The target is a bacterial NIF system FeS cluster assembly NifU C-terminal domain-containing protein.

Target sequence: MEPYDLLEACKKAISEYVEPSLQMDGGRIEVAGLDGKILQVRLLGTCGSCPSAVRAVLFGIEEELRKHLPEIDFVEAIP

Starting minibinder: PSEEEEINALVDYLVDRFVERGITDLELIARTLYRQAEFYRSLGMYRWGDRIEEVADEVDAEVEAEKKKGKKKKQ

Predicted complex (target, then binder):
Amino acid sequence: MEPYDLLEACKKAISEYVEPSLQMDGGRIEVAGLDGKILQVRLLGTCGSCPSAVRAVLFGIEEELRKHLPEIDFVEAIP
Amino acid sequence: PSEEEEINALVDYLVDRFVERGITDLELIARTLYRQAEFYRSLGMYRWGDRIEEVADEVDAEVEAEKKKGKKKKQ
Repeated sequence: MEPYDLLEACKKAISEYVEPSLQMDGGRIEVAGLDGKILQVRLLGTCGSCPSAVRAVLFGIEEELRKHLPEIDFVEAIP
Repeated sequence: PSEEEEINALVDYLVDRFVERGITDLELIARTLYRQAEFYRSLGMYRWGDRIEEVADEVDAEVEAEKKKGKKKKQ
């Protein structure tokens, strides 16, 4: 059995629980990596173009992700 | 709210999430804040990026001061 892979778990959770809501608003998200337990993502489409929307989107992603992966500290967007 | 109030709220948000998770690794905090400054600059939000970088610089300066205890400043 492979060791637990937090990055893969994050990718699955994002795909299953986060991406559908973002796609409703024309947004997309890509998992870019982990720095420790900080998940790095890229916000694509309309959800990545407005600063106040970005904060709200990231907070929502973070809350949803931590329901499934409570060991994640938080989510940050990168260029 | 004013632009300054929005910038302050963002800085508070970015810093508070480290505190909420009990993260005290100043090097991790600084490099995360530098990445956030770059991100907001990539959106064309240069004043926001500049403000975040100022906070990152303050954290990084604290890291450097701790590593170089005993180094005198101009005195």

All structures and binding outcomes here are computed predictions, with no experiments behind them.

## Tryptophan at position 13

What happens when the binder takes Y13W, R17K, E20D and W48F? The combination is predicted to be beneficial and becomes the parent. In the binder's first helix, Tyr13 only grazed the target, while the larger Trp13 lies against target Arg55 and Leu58. Lys17 gives up arginine's hydrogen bond to the backbone of target Val75, but stays against target Phe74 and gains a salt bridge to target Glu62. Binder positions 20 and 48 make no lasting contact before or after. The new packing and charge pair are plausible reasons, though neither is tested alone.

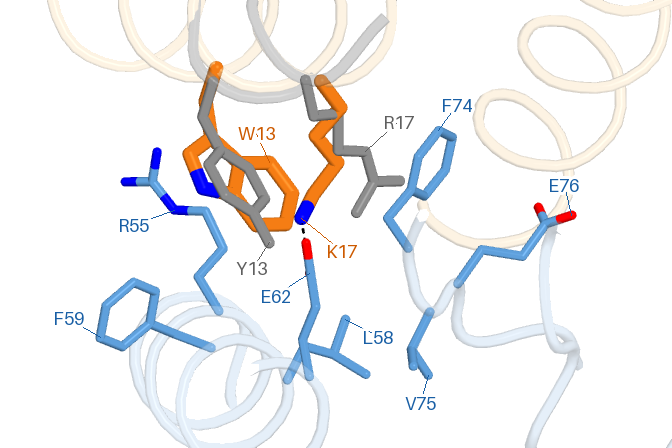
R17K and Y13W near target Arg55, Leu58, Glu62 and Phe74, with old side chains gray, new ones orange and target residues blue. Dashes in these pictures mark polar contacts in a single prediction; the text goes by what most predictions agree on, which may be fewer bonds.

## Along the second helix

How do L28A, R31K, T32N and R35K fare? This mutant comes out far behind in the prediction. Binder Ala28 loses leucine's contact with Asp35 and Ile38 on the target's strands. Lys31 drops the salt bridge to target Asp35, and Lys35 keeps that partner but loses target Glu76. Asn32 adds a hydrogen bond to the same glutamate, apparently too little compensation. Lysine preserves the charge, but may not replace arginine's reach and broad hydrogen-bonding tip.

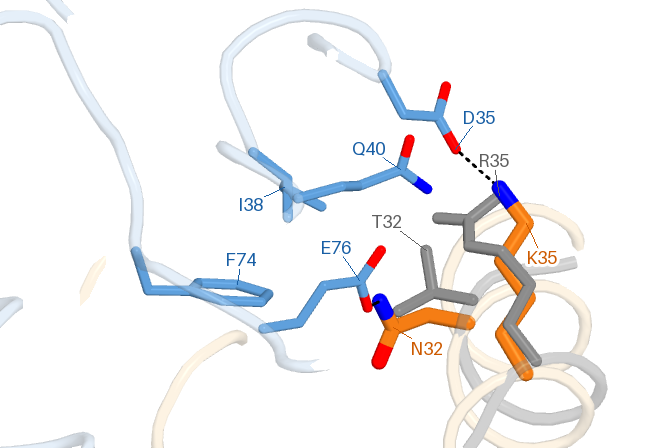
R35K and T32N beside target Asp35, Ile38 and Glu76.

## An amide and a hydroxyl

What about R31Q with F39Y? The pair is predicted to be deleterious. Uncharged Gln31 cannot keep the binder's salt bridge to target Asp35. Tyr39 touches the same target residues as phenylalanine did: Val54, Ala77, Ile78 and Pro79. The missing charge pair is the visible loss, although a hydroxyl in that nonpolar patch could also carry a cost.

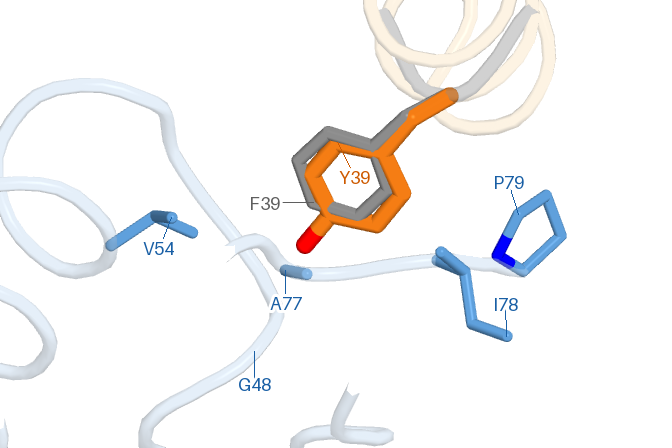
F39Y among target Val54, Ala77, Ile78 and Pro79.

## Moving the arginines

Can the binder accommodate R21Y, R31T, Y40R and S42R? The set is predicted to be strongly deleterious, and no reliable bound arrangement emerges. In the parent, Arg21 and Arg31 meet target Asp73 and Asp35, Tyr40 brushes target Pro51 and Arg55, and Ser42 rests on target Pro79. Taking positive charge away from acidic partners and adding it near a target arginine could both hurt, but the new contacts cannot be read.

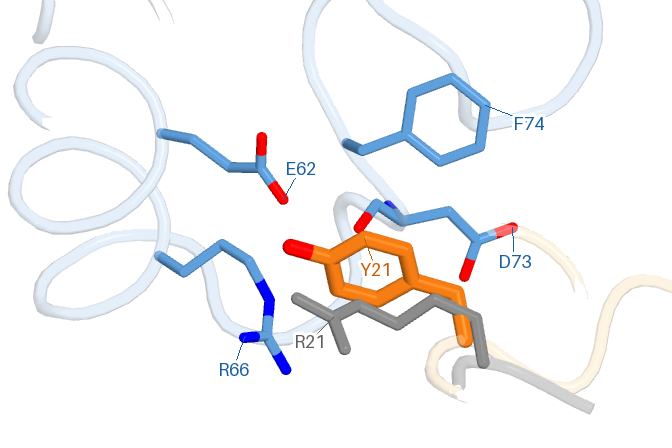
R21Y, laid onto the parent's pose, near target Glu62, Arg66, Asp73 and Phe74.

## Charges on the first helix

Where do K17F and R21N leave the design? Far behind in the prediction, with its placement on the target uncertain. The parent's Lys17 pairs with target Glu62, and its Arg21 hydrogen-bonds to the backbone of target Asp73. Neither replacement is charged, so the helix probably loses some of its attraction to these acidic residues.

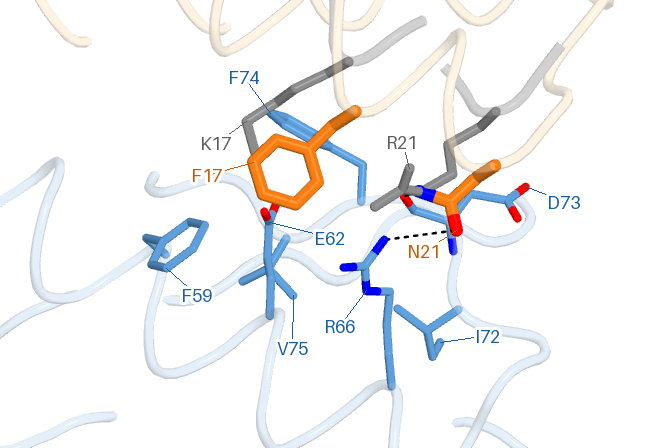
K17F and R21N near target Glu62, Asp73 and Phe74.

## Tyrosine in a loop

What do D16N and M45Y do? They come out ahead in the prediction, and both pass into the new parent. Met45, in the loop after the binder's second helix, touched only target Pro51. Tyr45 lies against both Cys50 and Pro51 of the target and hydrogen-bonds to the backbone of its Ser49. A flat ring with a polar tip seems well suited to this exposed backbone. Binder position 16 has no stable contact either way, so tyrosine is the likelier contributor.

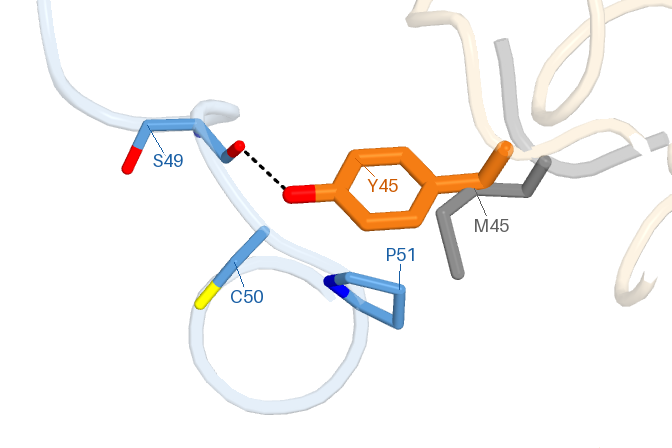
M45Y beside target Ser49, Cys50 and Pro51.

## Ring size and polarity

How does the binder respond to F39A and F48Y? The mutant is predicted to be highly deleterious. Ala39 still touches target Ala77 and Ile78, but no longer reaches target Val54 or Pro79. Binder Gln36 also loses its hydrogen bond to target Glu76. In the third helix, Tyr48 sits against target Pro51, as Phe48 does in the current parent. That points to the underfilled nonpolar patch around binder position 39 as the probable cause.

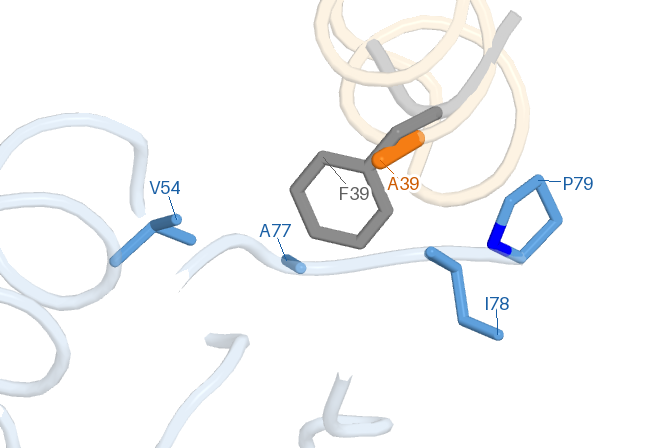
F39A with target Val54, Ala77, Ile78 and Pro79.

## Proline within a helix

What follows from E6F and K17P? The mutant lands far behind in the prediction. Binder Glu6 only skimmed target Arg55, and Phe6 finds no lasting partner. Pro17 still touches target Phe74 but forfeits the salt bridge to target Glu62. Proline also lacks the backbone NH that a helix uses. Distortion might explain why binder Trp13 leaves target Leu58 and binder Arg21 loses its salt bridge to target Asp73.

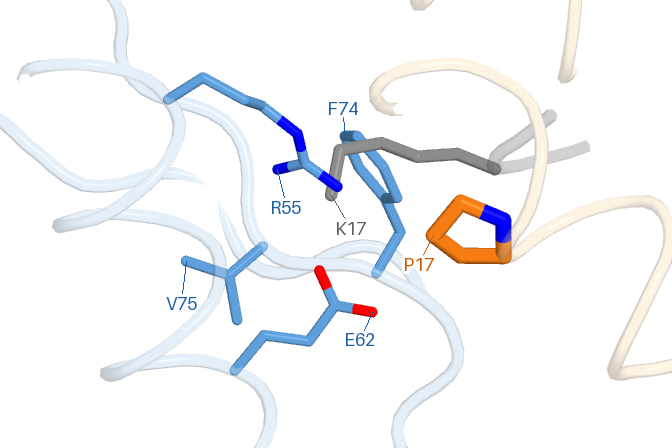
K17P near target Arg55, Glu62, Phe74 and Val75.

## Hydrophobic swaps on the second helix

How do L28I, R31Y and Y40F compare with the parent? Together they are predicted to be strongly deleterious. Binder Phe40 keeps tyrosine's contact with target Pro51 and adds target Val54. However, Ile28, branched close to the backbone, only grazes target Ile38, and Tyr31 gives up the salt bridge to target Asp35. Binder Gln36 loses its hydrogen bond to target Glu76 too. The weakened hold on the target's strands appears to outweigh the extra packing.

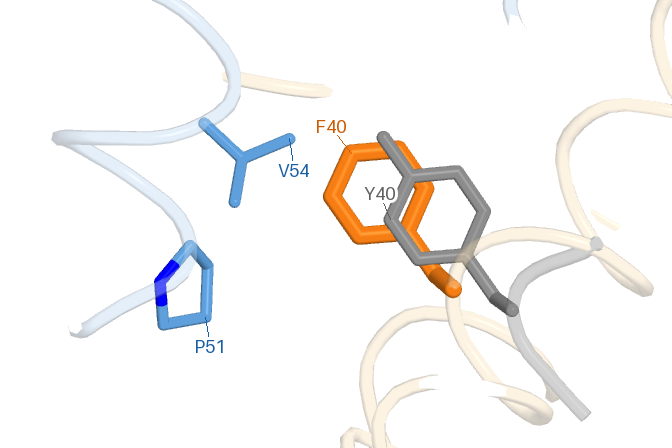
Y40F next to target Pro51 and Val54.

## Methionines at 18 and 21

What is the effect of A9V, F18M, R21M and F48Y? This set comes out well behind in the prediction. Binder Met18 loses the contact that phenylalanine made with target Phe74. Met21 touches that ring and target Asp73, but cannot form arginine's salt bridge. Val9 makes no stable contact where alanine brushed target Arg55, and this time Tyr48 leaves target Pro51. The cost may be spread over several of these losses.

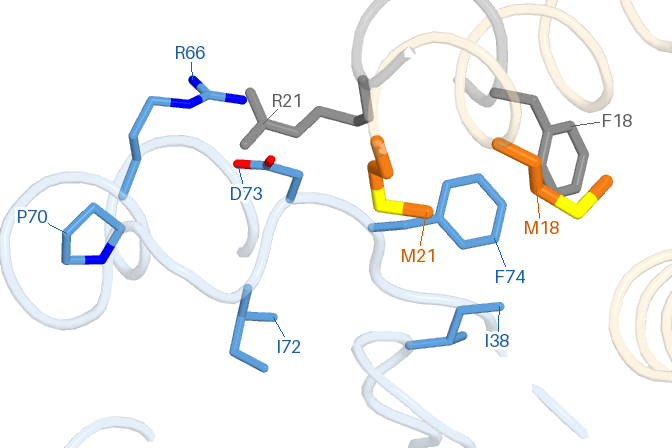
R21M and F18M near target Asp73 and Phe74.

## Reshaping both sides of a turn

What do R21Y, I23L, L28G and F39L bring? They are predicted to be severely deleterious, leaving no dependable model of the complex. The parent uses Arg21 and loop residue Ile23 at target Asp73, Leu28 at target Ile38, and Phe39 between target Val54 and Pro79. The edits remove a charge and shrink two hydrophobic side chains, and glycine may loosen the second helix. Their separate effects cannot be told apart.

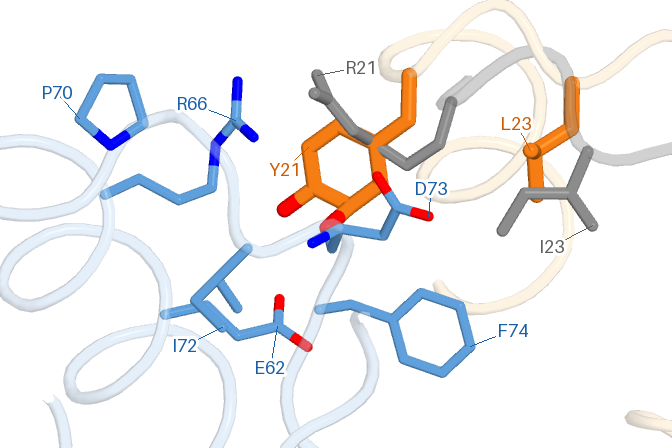
R21Y and I23L near target Arg66, Asp73 and Phe74.

## Three basic residues and a tyrosine

How does a mutant with K17G, R31Y, R35K and Y45F perform? It falls far behind in the prediction, and its binding position is unresolved. Binder Gly17 and Tyr31 cannot supply the parent's salt bridges to target Glu62 and Asp35. Lys35 shortens the side chain that spanned target Asp35 and Glu76, and Phe45 has no hydroxyl to offer the backbone of target Ser49. Polar anchoring is probably weakened across the interface.

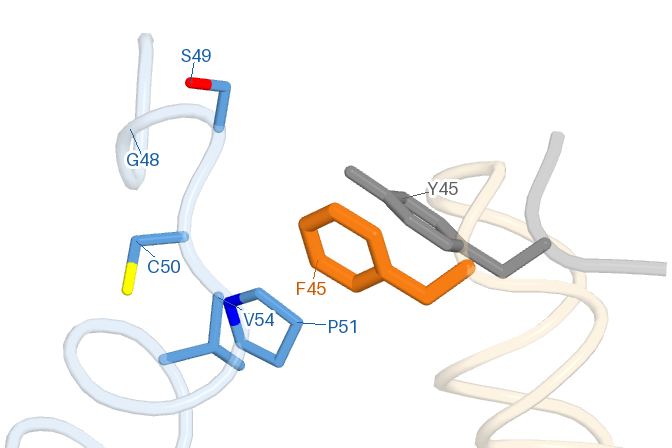
Y45F near target Ser49, Cys50 and Pro51.

## Lysine at position 21

Do E6L and R21K make a difference? The pair is predicted to be neutral, so the parent stays. Binder Leu6 has no steady partner, where glutamate had only marginal contact with target Arg55. Lys21 loses the salt bridge to target Asp73 but still lies against it, and remains near the like charge of target Arg66. This particular bridge seems dispensable, at least when a long, positive side chain remains.

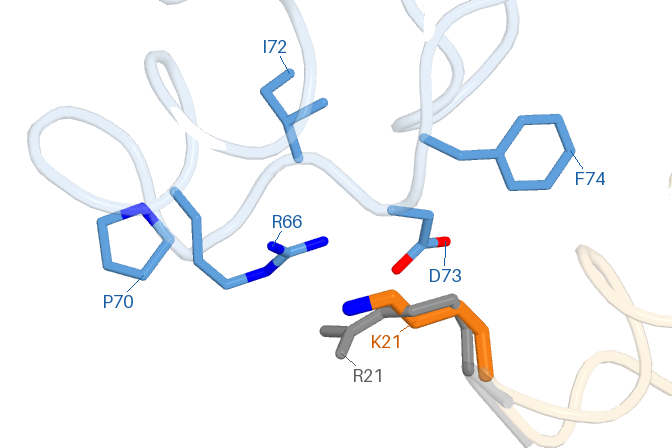
R21K near target Arg66 and Asp73.

## Histidines in the tail

What about K71H, K73H and K74H in the binder's C-terminal tail? They are predicted to be beneficial, and this mutant becomes the parent. None of these positions holds a contact with the target, as lysine or as histidine. The edits reduce the tail's positive charge, but the contacts do not explain the gain.

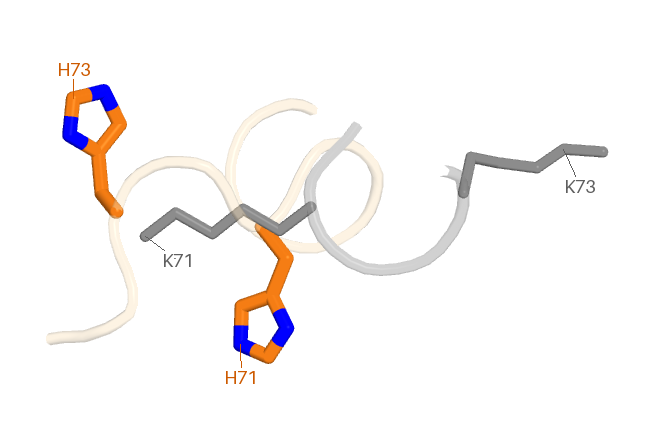
K71H and K73H, with no target residue close enough to be drawn.

## Edits across two helices

How does the design take K17M, F18Y, Q36R and S42D? It comes out far behind in the prediction, without a trustworthy bound structure. Binder Met17 cannot pair with target Glu62, and Tyr18 adds a hydroxyl to a ring that lay against target Phe74. Arg36 replaces a glutamine that hydrogen-bonded to target Glu76 and the backbone of target Ala77, while Asp42 puts a charge where serine met target Pro79. Any of these could contribute.

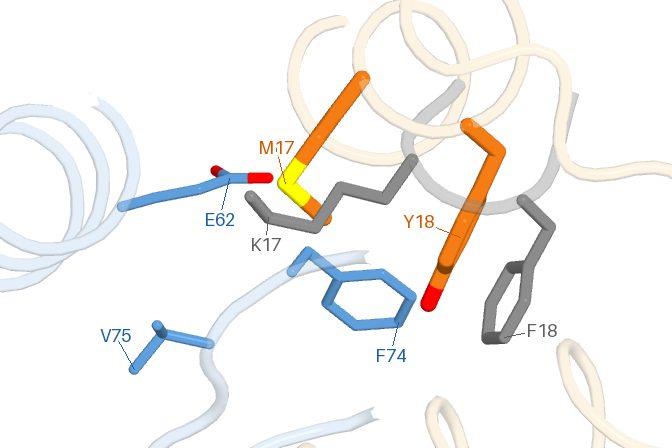
K17M and F18Y near target Glu62, Phe74 and Val75.

## Shorter side chains

What comes of R21Q, I23V and Q36D? The trio is predicted to be strongly deleterious. Binder Gln21 touches target Asp73 without a salt bridge, and the smaller Val23 hardly reaches it. Asp36 loses glutamine's hydrogen bonds to target Glu76 and the backbone of target Ala77, and sets a negative charge beside that glutamate. Exchanging hydrogen bonds for repulsion is a likely part of the cost.

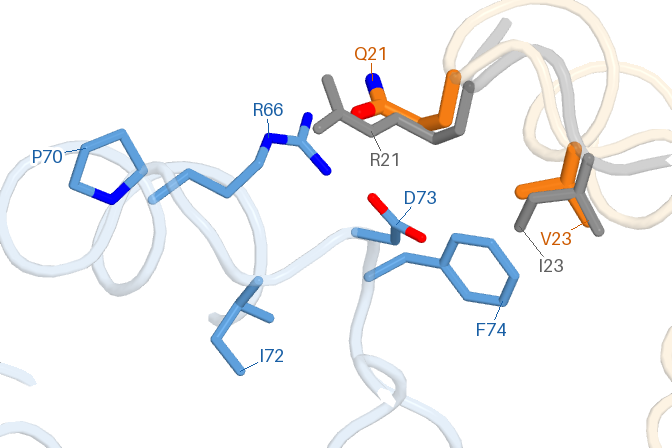
R21Q and I23V near target Asp73 and Phe74.

## Phenylalanine at 10, lysine at 38

How do L10F and E38K turn out? They come out behind in the prediction. Binder Phe10 contacts target Pro51 instead of target Arg55, and Lys38 settles against target Pro79, which glutamate only brushed. Meanwhile, binder Trp13, Thr32 and Ser42 lose their packing against target Leu58, Phe74 and Pro79, respectively. The new side chains may nudge the binder out of its earlier fit.

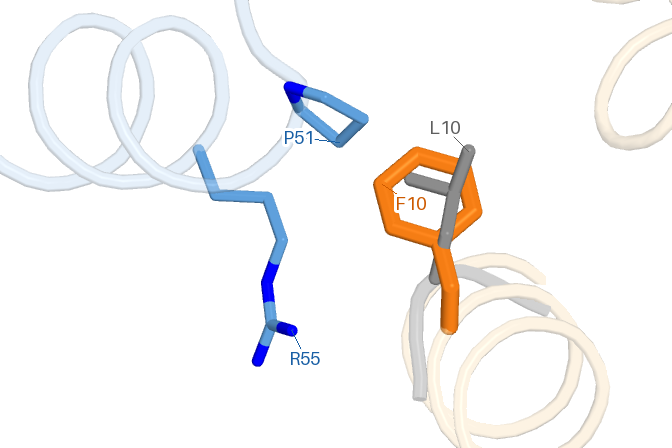
L10F beside target Pro51 and Arg55.

## What this target wants

The best design is the mutant with the histidine tail. It carries Y13W, D16N, R17K, E20D, M45Y, W48F, K71H, K73H and K74H, and comes out far ahead of the starting binder in the prediction.

Final sequence: PSEEEEINALVDWLVNKFVDRGITDLELIARTLYRQAEFYRSLGYYRFGDRIEEVADEVDAEVEAEKKKGHKHHQ

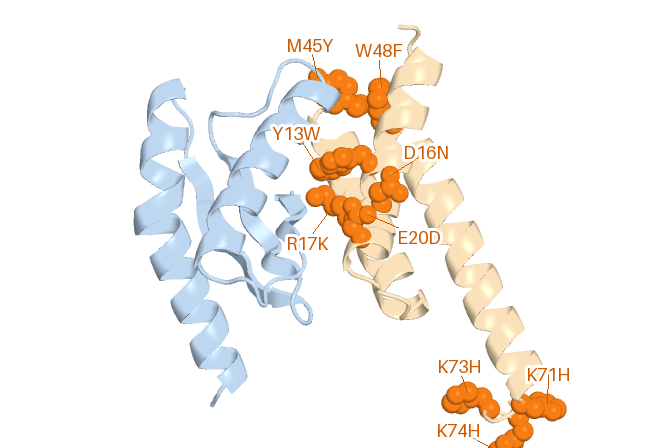
The final complex, with the target pale blue, the binder pale orange and side chains that differ from the start as orange spheres.

The predictions favor positive side chains facing the target's acids: binder Lys17 at target Glu62, Arg31 at target Asp35, and Arg35 between target Asp35 and Glu76. Every mutant that replaces Arg31 falls behind, though each has other edits too. Binder position 21, beside target Asp73, appears to accept arginine or lysine, and Gln36 supplies hydrogen bonds to target Glu76 and the backbone of target Ala77.

They also favor well-filled nonpolar contacts: binder Phe39 among target Val54, Ala77, Ile78 and Pro79, Trp13 against target Arg55 and Leu58, Phe18 on target Phe74, and Leu28 on target Ile38. Binder Tyr45 combines packing with a hydrogen bond where the target runs from Ser49 to Pro51.

The changes to avoid, judging from edits made in groups, are removing the binder's interface positive charges, shrinking positions 28 or 39, placing an acid at 36, and putting proline or glycine into the contacting helices.